# Shaping a nanobody against the toxin RelE

Our target is the bacterial addiction module toxin RelE: MVGAVEYKASVASDLRRLERRAALRVLATIERALGTRGRQGEALGGEFAGLYRLRAGDYRVIYARTDRGYLVLRIAHRGEVYRDAPRRPG

Our starting nanobody, numbered sequentially rather than by an antibody scheme: QLQLVESGGGLVQAGGSMRLSCAASRNADIVFMGWHRQAPGKQRELVAKILIDRITYADSVKGRFTISRDNTKNTVYLQMNSLKVEDTAVYYCAAFDLDSIGPYWGQGTQVTVSS

Predicted complex (target, then binder):
Amino acid sequence: MVGAVEYKASVASDLRRLERRAALRVLATIERALGTRGRQGEALGGEFAGLYRLRAGDYRVIYARTDRGYLVLRIAHRGEVYRDAPRRPG
Amino acid sequence: QLQLVESGGGLVQAGGSMRLSCAASRNADIVFMGWHRQAPGKQRELVAKILIDRITYADSVKGRFTISRDNTKNTVYLQMNSLKVEDTAVYYCAAFDLDSIGPYWGQGTQVTVSS
């Protein structure tokens, strides 16, 4: 089912920054995880329900569930994935 | 770093209305914006969110609260009508920014509903 996984336009730039072999492996991982059974990634915490992270080797894929399946939002090296969120005051 | 600035809180009588605003400090690619609240002695809970283009409300506020977003200003609003004493809490704005790949929280604004 190919129509279950869509990509935000900016992800093309993310992929172009990767070596060709790495980009192909990341895309294959995305298709295997999201294209066949639905959700395979980790939730980004209960406060951000609907956002998920999928591990693809040294890379992380940020995606969301949509009415039509999944939308891939960002592909980044694991060292660039989000860090400490500001804690609530007091 | 992205900062979220809440405004609009304060004291209101039960049955009244109040509008909260939360503005991002710079242009950013934000895919999640929402409001959470924390009453004294309770855990923080989701009130309303916009994820991409989908809006979700907590059951306790459906029909009374409305979330909206002005993408041209990177601002999310929470219109709160028919306020109840149980709505008293610190309200926090939350966002997820794709440019920096990270979650952000505001410092919170107090909403107090008196009977």

Every structure and binding effect here is inferred by computation, not observed.

## Tyrosine in place of Ile52, tryptophan in place of Ile101

We begin by turning two binder isoleucines into aromatics. Ile52, in CDR2, rests on the target's Leu71 and Leu73. Ile101, in CDR3, meets RelE's Arg74, Glu80 and Val81 and shares a backbone hydrogen bond with its Tyr82.

Predicted affinity falls sharply, and no reliable binding pose emerges. The rings may be too bulky at one site or both.

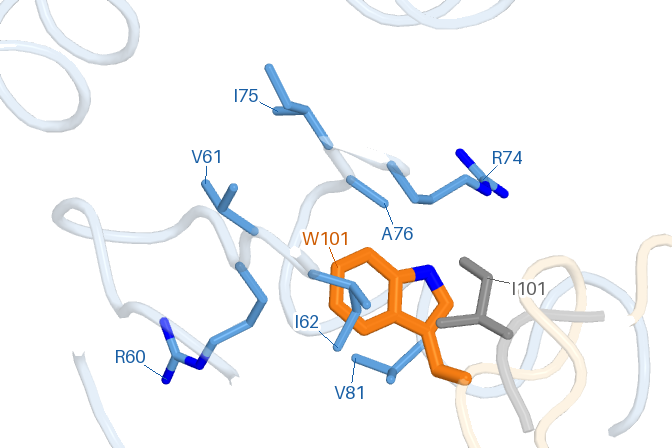
Tryptophan in place of Ile101 near target Ile62, Arg74 and Val81, with the old side chain gray, the new orange and target residues blue. Only one of the repeated predictions is pictured each time, with dashes for its possible hydrogen bonds; the text follows the consensus of the predictions, so the two can differ.

## Leucine in place of both Val31 and Phe32

Now we put two leucines in CDR1, where Val31 touches target Leu51 and Leu73, and Phe32 touches target Phe48 and Leu51.

The calculation strongly disfavors this variant and cannot place it with confidence. Evidently, keeping both residues hydrophobic is not enough.

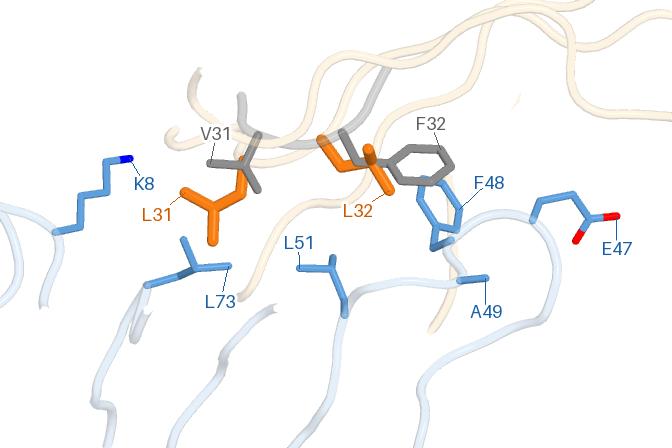
Leucines in place of Val31 and Phe32, beside target Phe48, Leu51 and Leu73.

## Tyrosine in place of Asp29, asparagine in place of Leu51

Asp29 in CDR1, which forms a salt bridge with target Lys8, becomes tyrosine. The binder's own Leu51, lying in CDR2 against RelE's Gly50 and Leu51, becomes asparagine.

The pair is predicted to destabilize the complex severely, leaving its geometry uncertain. Giving up a charge pair and a nonpolar contact together could account for that.

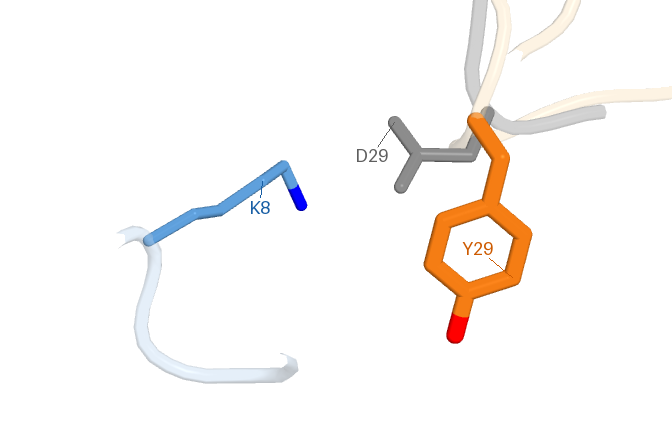
Tyrosine in place of Asp29 near target Lys8, overlaid on the earlier design's pose.

## Glycine in place of Asp99, threonine in place of Ile101

In CDR3, glycine replaces Asp99, which only grazes target Arg74. Threonine replaces Ile101, which sits against that arginine and RelE's Glu80 and Val81.

Binding is predicted to diminish greatly. We have no dependable pose, but glycine might loosen the loop, and threonine offers less nonpolar surface.

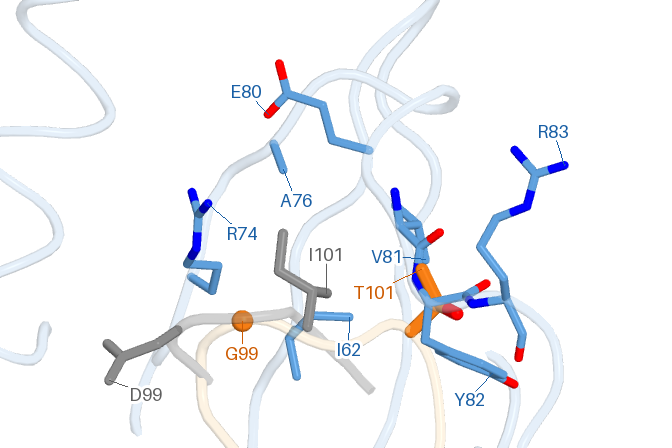
Glycine in place of Asp99 and threonine in place of Ile101, overlaid on the earlier pose near target Arg74 and Val81.

## Leucine in place of Phe32, arginine in place of Gly102

Here Phe32, the neighbor of target Phe48 and Leu51, becomes leucine. Gly102 in CDR3, which just brushes target Tyr82, becomes arginine.

The variant is disfavored by the calculation. Leu32 keeps both neighbors, Arg102 lies against target Tyr82, and Ile101 gains target Ile62, while the binder's Tyr92 loses target Pro89. These mixed changes do not clearly explain the decline.

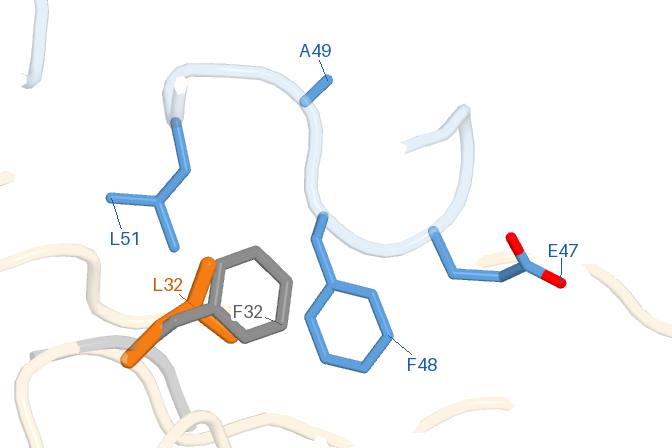
Leucine in place of Phe32, beside target Phe48 and Leu51.

## Asparagine in place of Asp29, glutamate in place of Tyr104

Asparagine neutralizes Asp29, the partner of target Lys8. Glutamate adds a charge in CDR3, where Tyr104 skims target Phe48 and Pro86.

Predicted affinity drops steeply, with no trustworthy pose. Removing the salt bridge may be costly, as may putting an acid beside nonpolar residues.

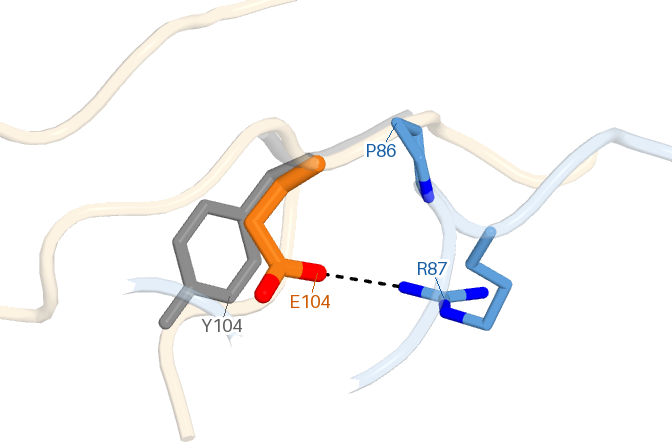
Glutamate in place of Tyr104, near target Pro86 and Arg87.

## Glycine in place of Ser100, tryptophan in place of Tyr104

Ser100 in CDR3 has no lasting target contact and becomes glycine. Tyr104, at the edge of target Phe48 and Pro86, grows to tryptophan.

The calculation heavily disfavors the pair and settles on no clear arrangement. The sparse original contacts do not explain so large an effect.

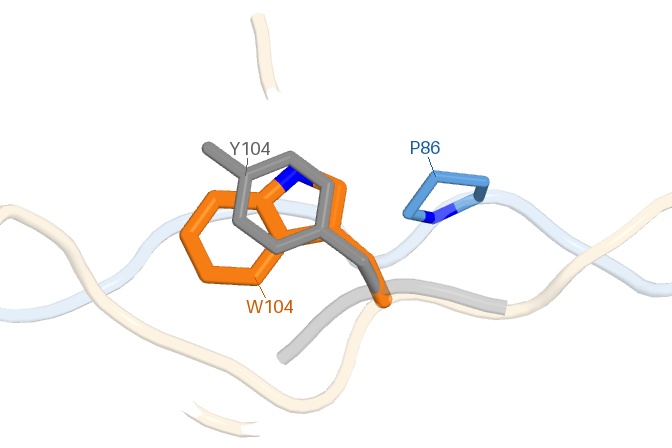
Tryptophan in place of Tyr104 near target Pro86, overlaid on the earlier pose.

## Tyrosine in place of Val31, tryptophan in place of Phe32

Back in CDR1, Val31 and Phe32 together cover the target's Phe48, Leu51 and Leu73. Both become larger, aromatic residues.

This is predicted to diminish binding drastically, and the nanobody's placement becomes doubtful. Perhaps the loop lies too close to this hydrophobic patch for so much extra volume.

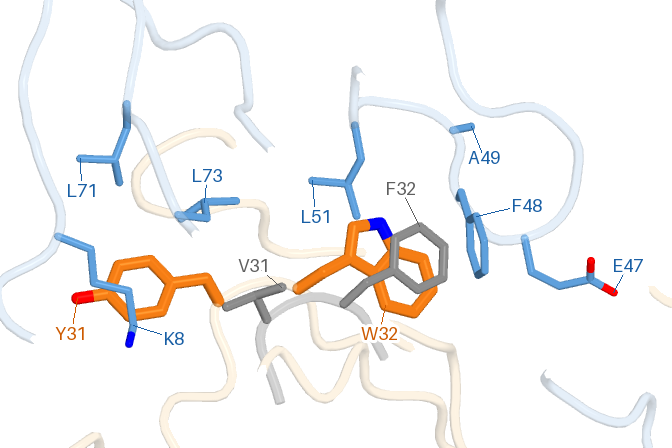
Tyrosine in place of Val31 and tryptophan in place of Phe32, near target Phe48, Leu51 and Leu73.

## Arginine in place of Ser100, tyrosine in place of Ile101

Arginine now replaces Ser100, which lacks a regular partner, and tyrosine replaces Ile101 beside target Arg74, Glu80 and Val81.

Predicted affinity falls far, without a convincing pose. As with tryptophan, a rigid ring may fit poorly at position 101, though the added charge could also matter.

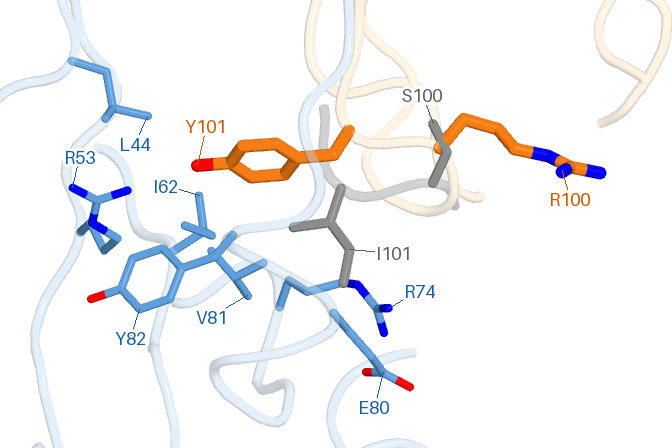
Arginine in place of Ser100 and tyrosine in place of Ile101, near target Arg53, Arg74 and Val81.

## Tyrosine in place of Phe96, glycine in place of Pro103

Both swaps are in CDR3. Phe96, nestled among target Leu44, Phe48, Leu51 and Tyr82, gains a hydroxyl. Pro103, against target Phe48 and Tyr82, loses its ring.

The pair is predicted to boost binding, so this variant replaces the starting design as the current lead. Tyr96 keeps the old partners except Tyr82, Gly103 only brushes target Phe48 and Asp84, and Ile101 gains target Ile62. A more flexible loop may settle better, but we cannot credit either swap alone.

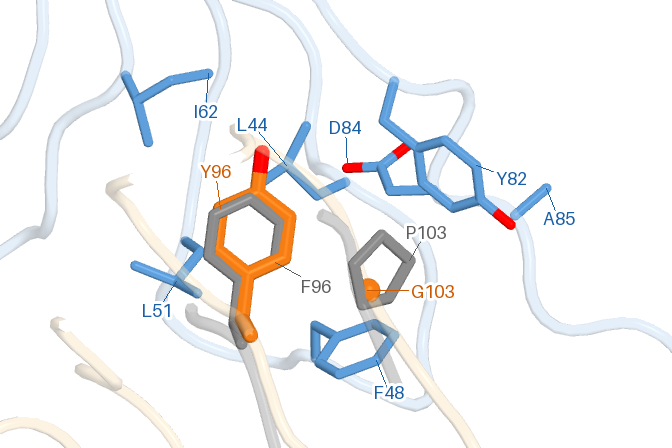
Tyrosine in place of Phe96 and glycine in place of Pro103, near target Leu44, Phe48, Leu51 and Tyr82.

## Proline in place of both Ile101 and Gly103

One proline returns to position 103, where glycine makes little contact. Another replaces Ile101, which touches target Ile62, Arg74, Glu80 and Val81 and pairs its backbone with RelE's Tyr82.

The complex is predicted to be greatly destabilized, and no firm pose results. Proline restricts the backbone and lacks an amide hydrogen, so these swaps may distort the loop.

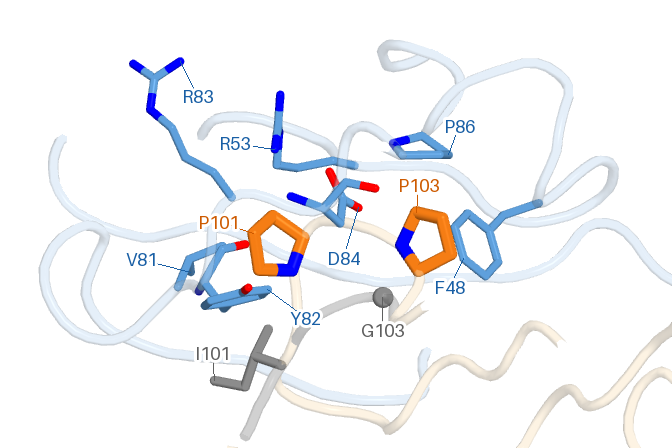
Prolines in place of Ile101 and Gly103, overlaid on the earlier pose near target Phe48, Val81 and Tyr82.

## Leucine in place of Tyr96, tyrosine in place of Gly103

This variant takes the ring from Tyr96, which contacts target Leu44, Phe48 and Leu51, and adds one at Gly103, close to target Phe48 and Asp84.

It is strongly disfavored by the calculation, with its docking unresolved. Leucine may cover the hydrophobic patch less fully, or Tyr103 may crowd the loop.

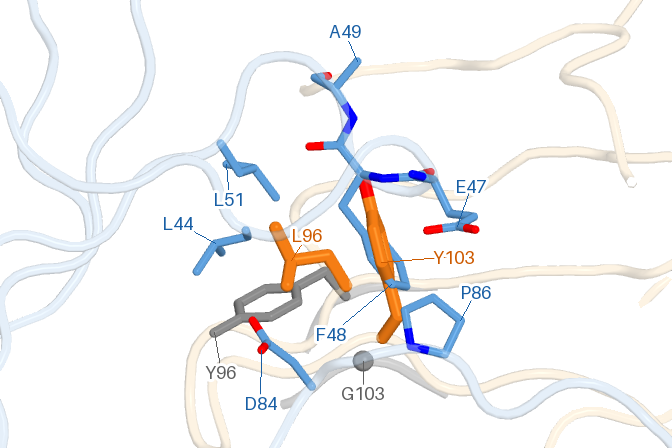
Leucine in place of Tyr96 and tyrosine in place of Gly103, overlaid on the earlier pose near target Leu44, Phe48 and Asp84.

## Proline in place of Phe32, phenylalanine in place of Tyr96

Phe32 and Tyr96 both lean on target Phe48 and Leu51. The first becomes proline, and the second reverts to phenylalanine.

Predicted affinity plunges, and we get no reliable structure. Phe96 allows a defined pose in the starting design, so a proline disturbing CDR1 is the likelier cause.

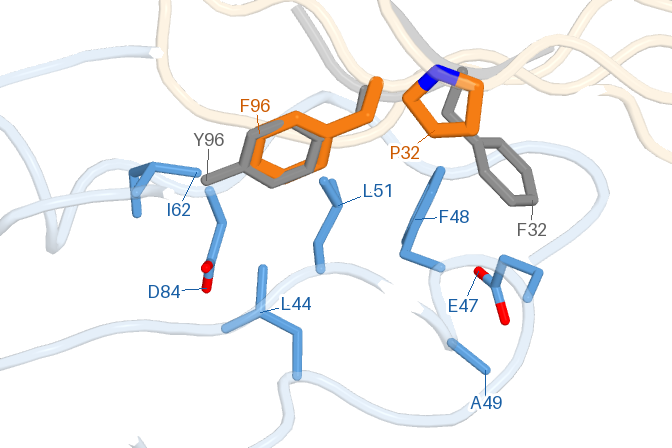
Proline in place of Phe32 and phenylalanine in place of Tyr96, near target Phe48 and Leu51.

## Alanine in place of Val31, arginine in place of Gly102

Next, Val31 shrinks to alanine beside target Leu51 and Leu73, while Gly102, scarcely reaching target Tyr82, becomes arginine.

The swaps are predicted to stabilize the complex, and both join the current lead. Ala31 touches valine's partners only lightly, Arg102 rests on target Tyr82, and Asp99 gains a backbone hydrogen bond to target Arg74. Trimming CDR1 might let CDR3 seat better. Arg102 also belongs to an earlier disfavored pair, so the accompanying residues seem to matter.

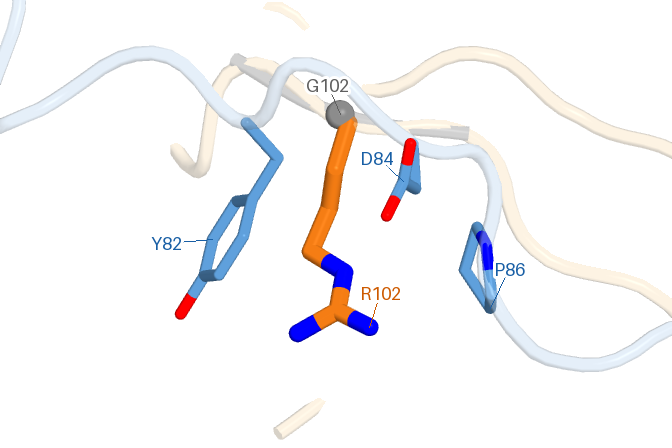
Arginine in place of Gly102, near target Tyr82, Asp84 and Pro86.

## Leucine in place of Ile52, phenylalanine in place of Tyr96

Ile52, against target Leu73, becomes its isomer leucine. Tyr96, against target Leu44, Phe48 and Leu51, sheds its hydroxyl.

Predicted affinity falls. Both new residues keep the same partners, so the contacts offer no explanation. Branching at position 52 or the hydroxyl at 96 may contribute something subtler.

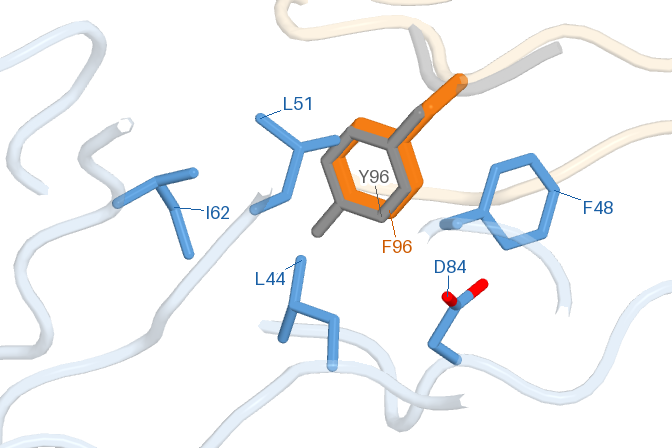
Phenylalanine in place of Tyr96, among target Leu44, Phe48 and Leu51.

## Lysine in place of Asp29, threonine in place of Asp99

Lysine reverses the charge of Asp29, which pairs with target Lys8. Threonine replaces Asp99, which has a backbone hydrogen bond to target Arg74.

The change is predicted to diminish binding. Lys29 finds no stable partner, and Thr99 merely grazes RelE's Arg74. The binder's Tyr92 and Leu98 also lose target Pro89 and Lys8, respectively. Acids probably complement this basic part of RelE better.

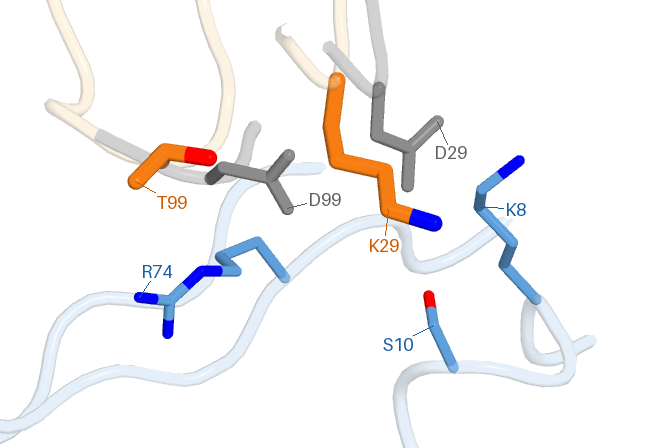
Lysine in place of Asp29 and threonine in place of Asp99, near target Lys8, Ser10 and Arg74.

## Tryptophan in place of Asp99, methionine in place of Arg102

Two charged CDR3 residues turn hydrophobic: Asp99, bonded to target Arg74, and Arg102, lying on target Tyr82.

The calculation disfavors the result. Trp99 retains the backbone hydrogen bond, Met102 shifts to target Asp84, Ala85 and Pro86, and Leu98 gains target Ile62. The added packing may fail to offset lost electrostatic attraction or the departure from Tyr82.

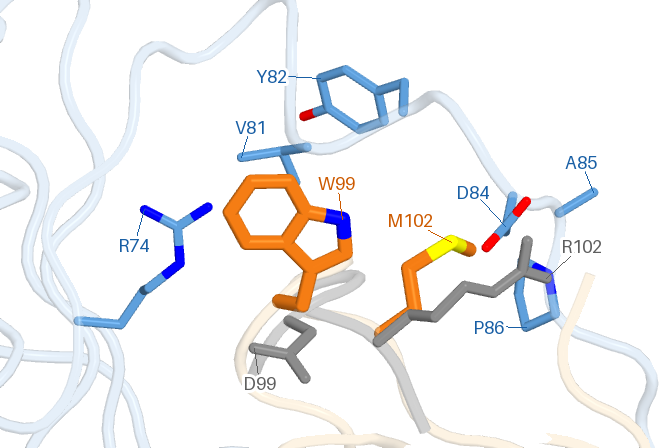
Tryptophan in place of Asp99 and methionine in place of Arg102, near target Arg74, Tyr82, Asp84 and Pro86.

## Leucine in place of Arg54, lysine in place of Arg102

Arg54 in CDR2 forms a salt bridge with target Asp67 and a hydrogen bond to the backbone of target Arg65. It becomes leucine, while Arg102, on target Tyr82, becomes lysine.

These swaps are predicted to destabilize the complex markedly. Neither new side chain holds a consistent contact. Leucine cannot make those polar bonds, and lysine lacks arginine's flat face, so either loss could contribute.

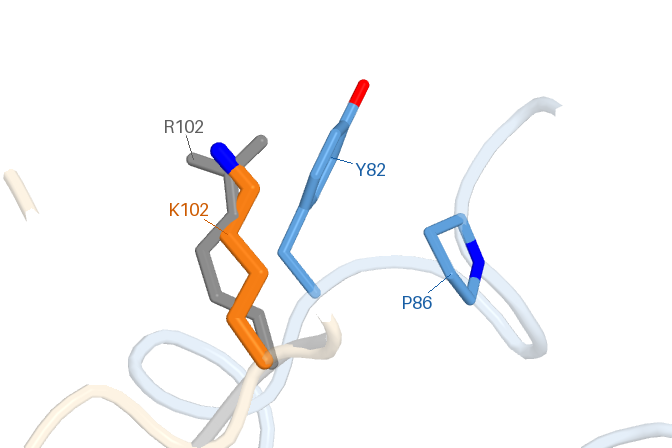
Lysine in place of Arg102, near target Tyr82 and Pro86.

## Leucine in place of Phe32, methionine in place of Ile101

Phe32, now resting on target Phe48 alone, becomes leucine. Ile101, against target Ile62, Arg74, Glu80 and Val81, becomes methionine.

Predicted affinity rises, and the current lead takes both swaps. Leu32 touches target Phe48 and Leu51. Met101 gives up RelE's Glu80 but adds its Arg60, Ile75 and Ala76, while Tyr96 and Leu98 both gain target Ile62. A flexible, unbranched chain plausibly reaches where isoleucine cannot, although neither swap is tested alone.

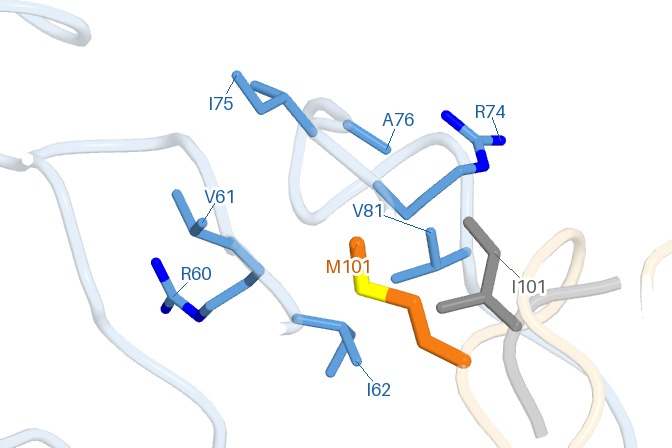
Methionine in place of Ile101, among target Arg60, Ile62, Arg74, Ile75, Ala76 and Val81.

## The swaps in combination

The best design overall carries Ala31, Leu32, Tyr96, Met101, Arg102 and Gly103. The calculation favors it strongly over the start and models its interface with confidence.

Its sequence is: QLQLVESGGGLVQAGGSMRLSCAASRNADIALMGWHRQAPGKQRELVAKILIDRITYADSVKGRFTISRDNTKNTVYLQMNSLKVEDTAVYYCAAYDLDSMRGYWGQGTQVTVSS

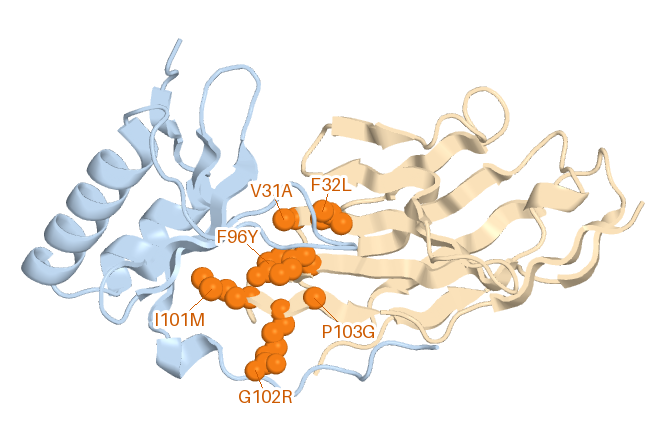
The whole final complex, with RelE pale blue, the nanobody pale orange and side chains that differ from the start as orange spheres.

So what does RelE want from a binder? Because the swaps come in pairs, preferences at single positions remain inferences.

The predictions favor a closely fitted hydrophobic center. The binder's Tyr96 and Leu32 cover target Phe48 and Leu51, with a small residue at 31 alongside and framework Trp105 also on Phe48. Aliphatic Ile52 and Leu98 meet target Leu73, and a flexible nonpolar chain at 101 fits among target Ile62, Arg74 and Val81.

Around that center, they favor matched polar groups: an acid at 29 for target Lys8, arginine at 54 for target Asp67, and backbone hydrogen bonds from Leu98 and Asp99 to target Arg74. Arginine at 102, next to a flexible Gly103, ends up bonded to the backbone of target Arg83.

The predictions argue against bulkier residues at 31, rings or threonine at 101, proline at 32 or 101, and giving up the salt bridges at 29 and 54.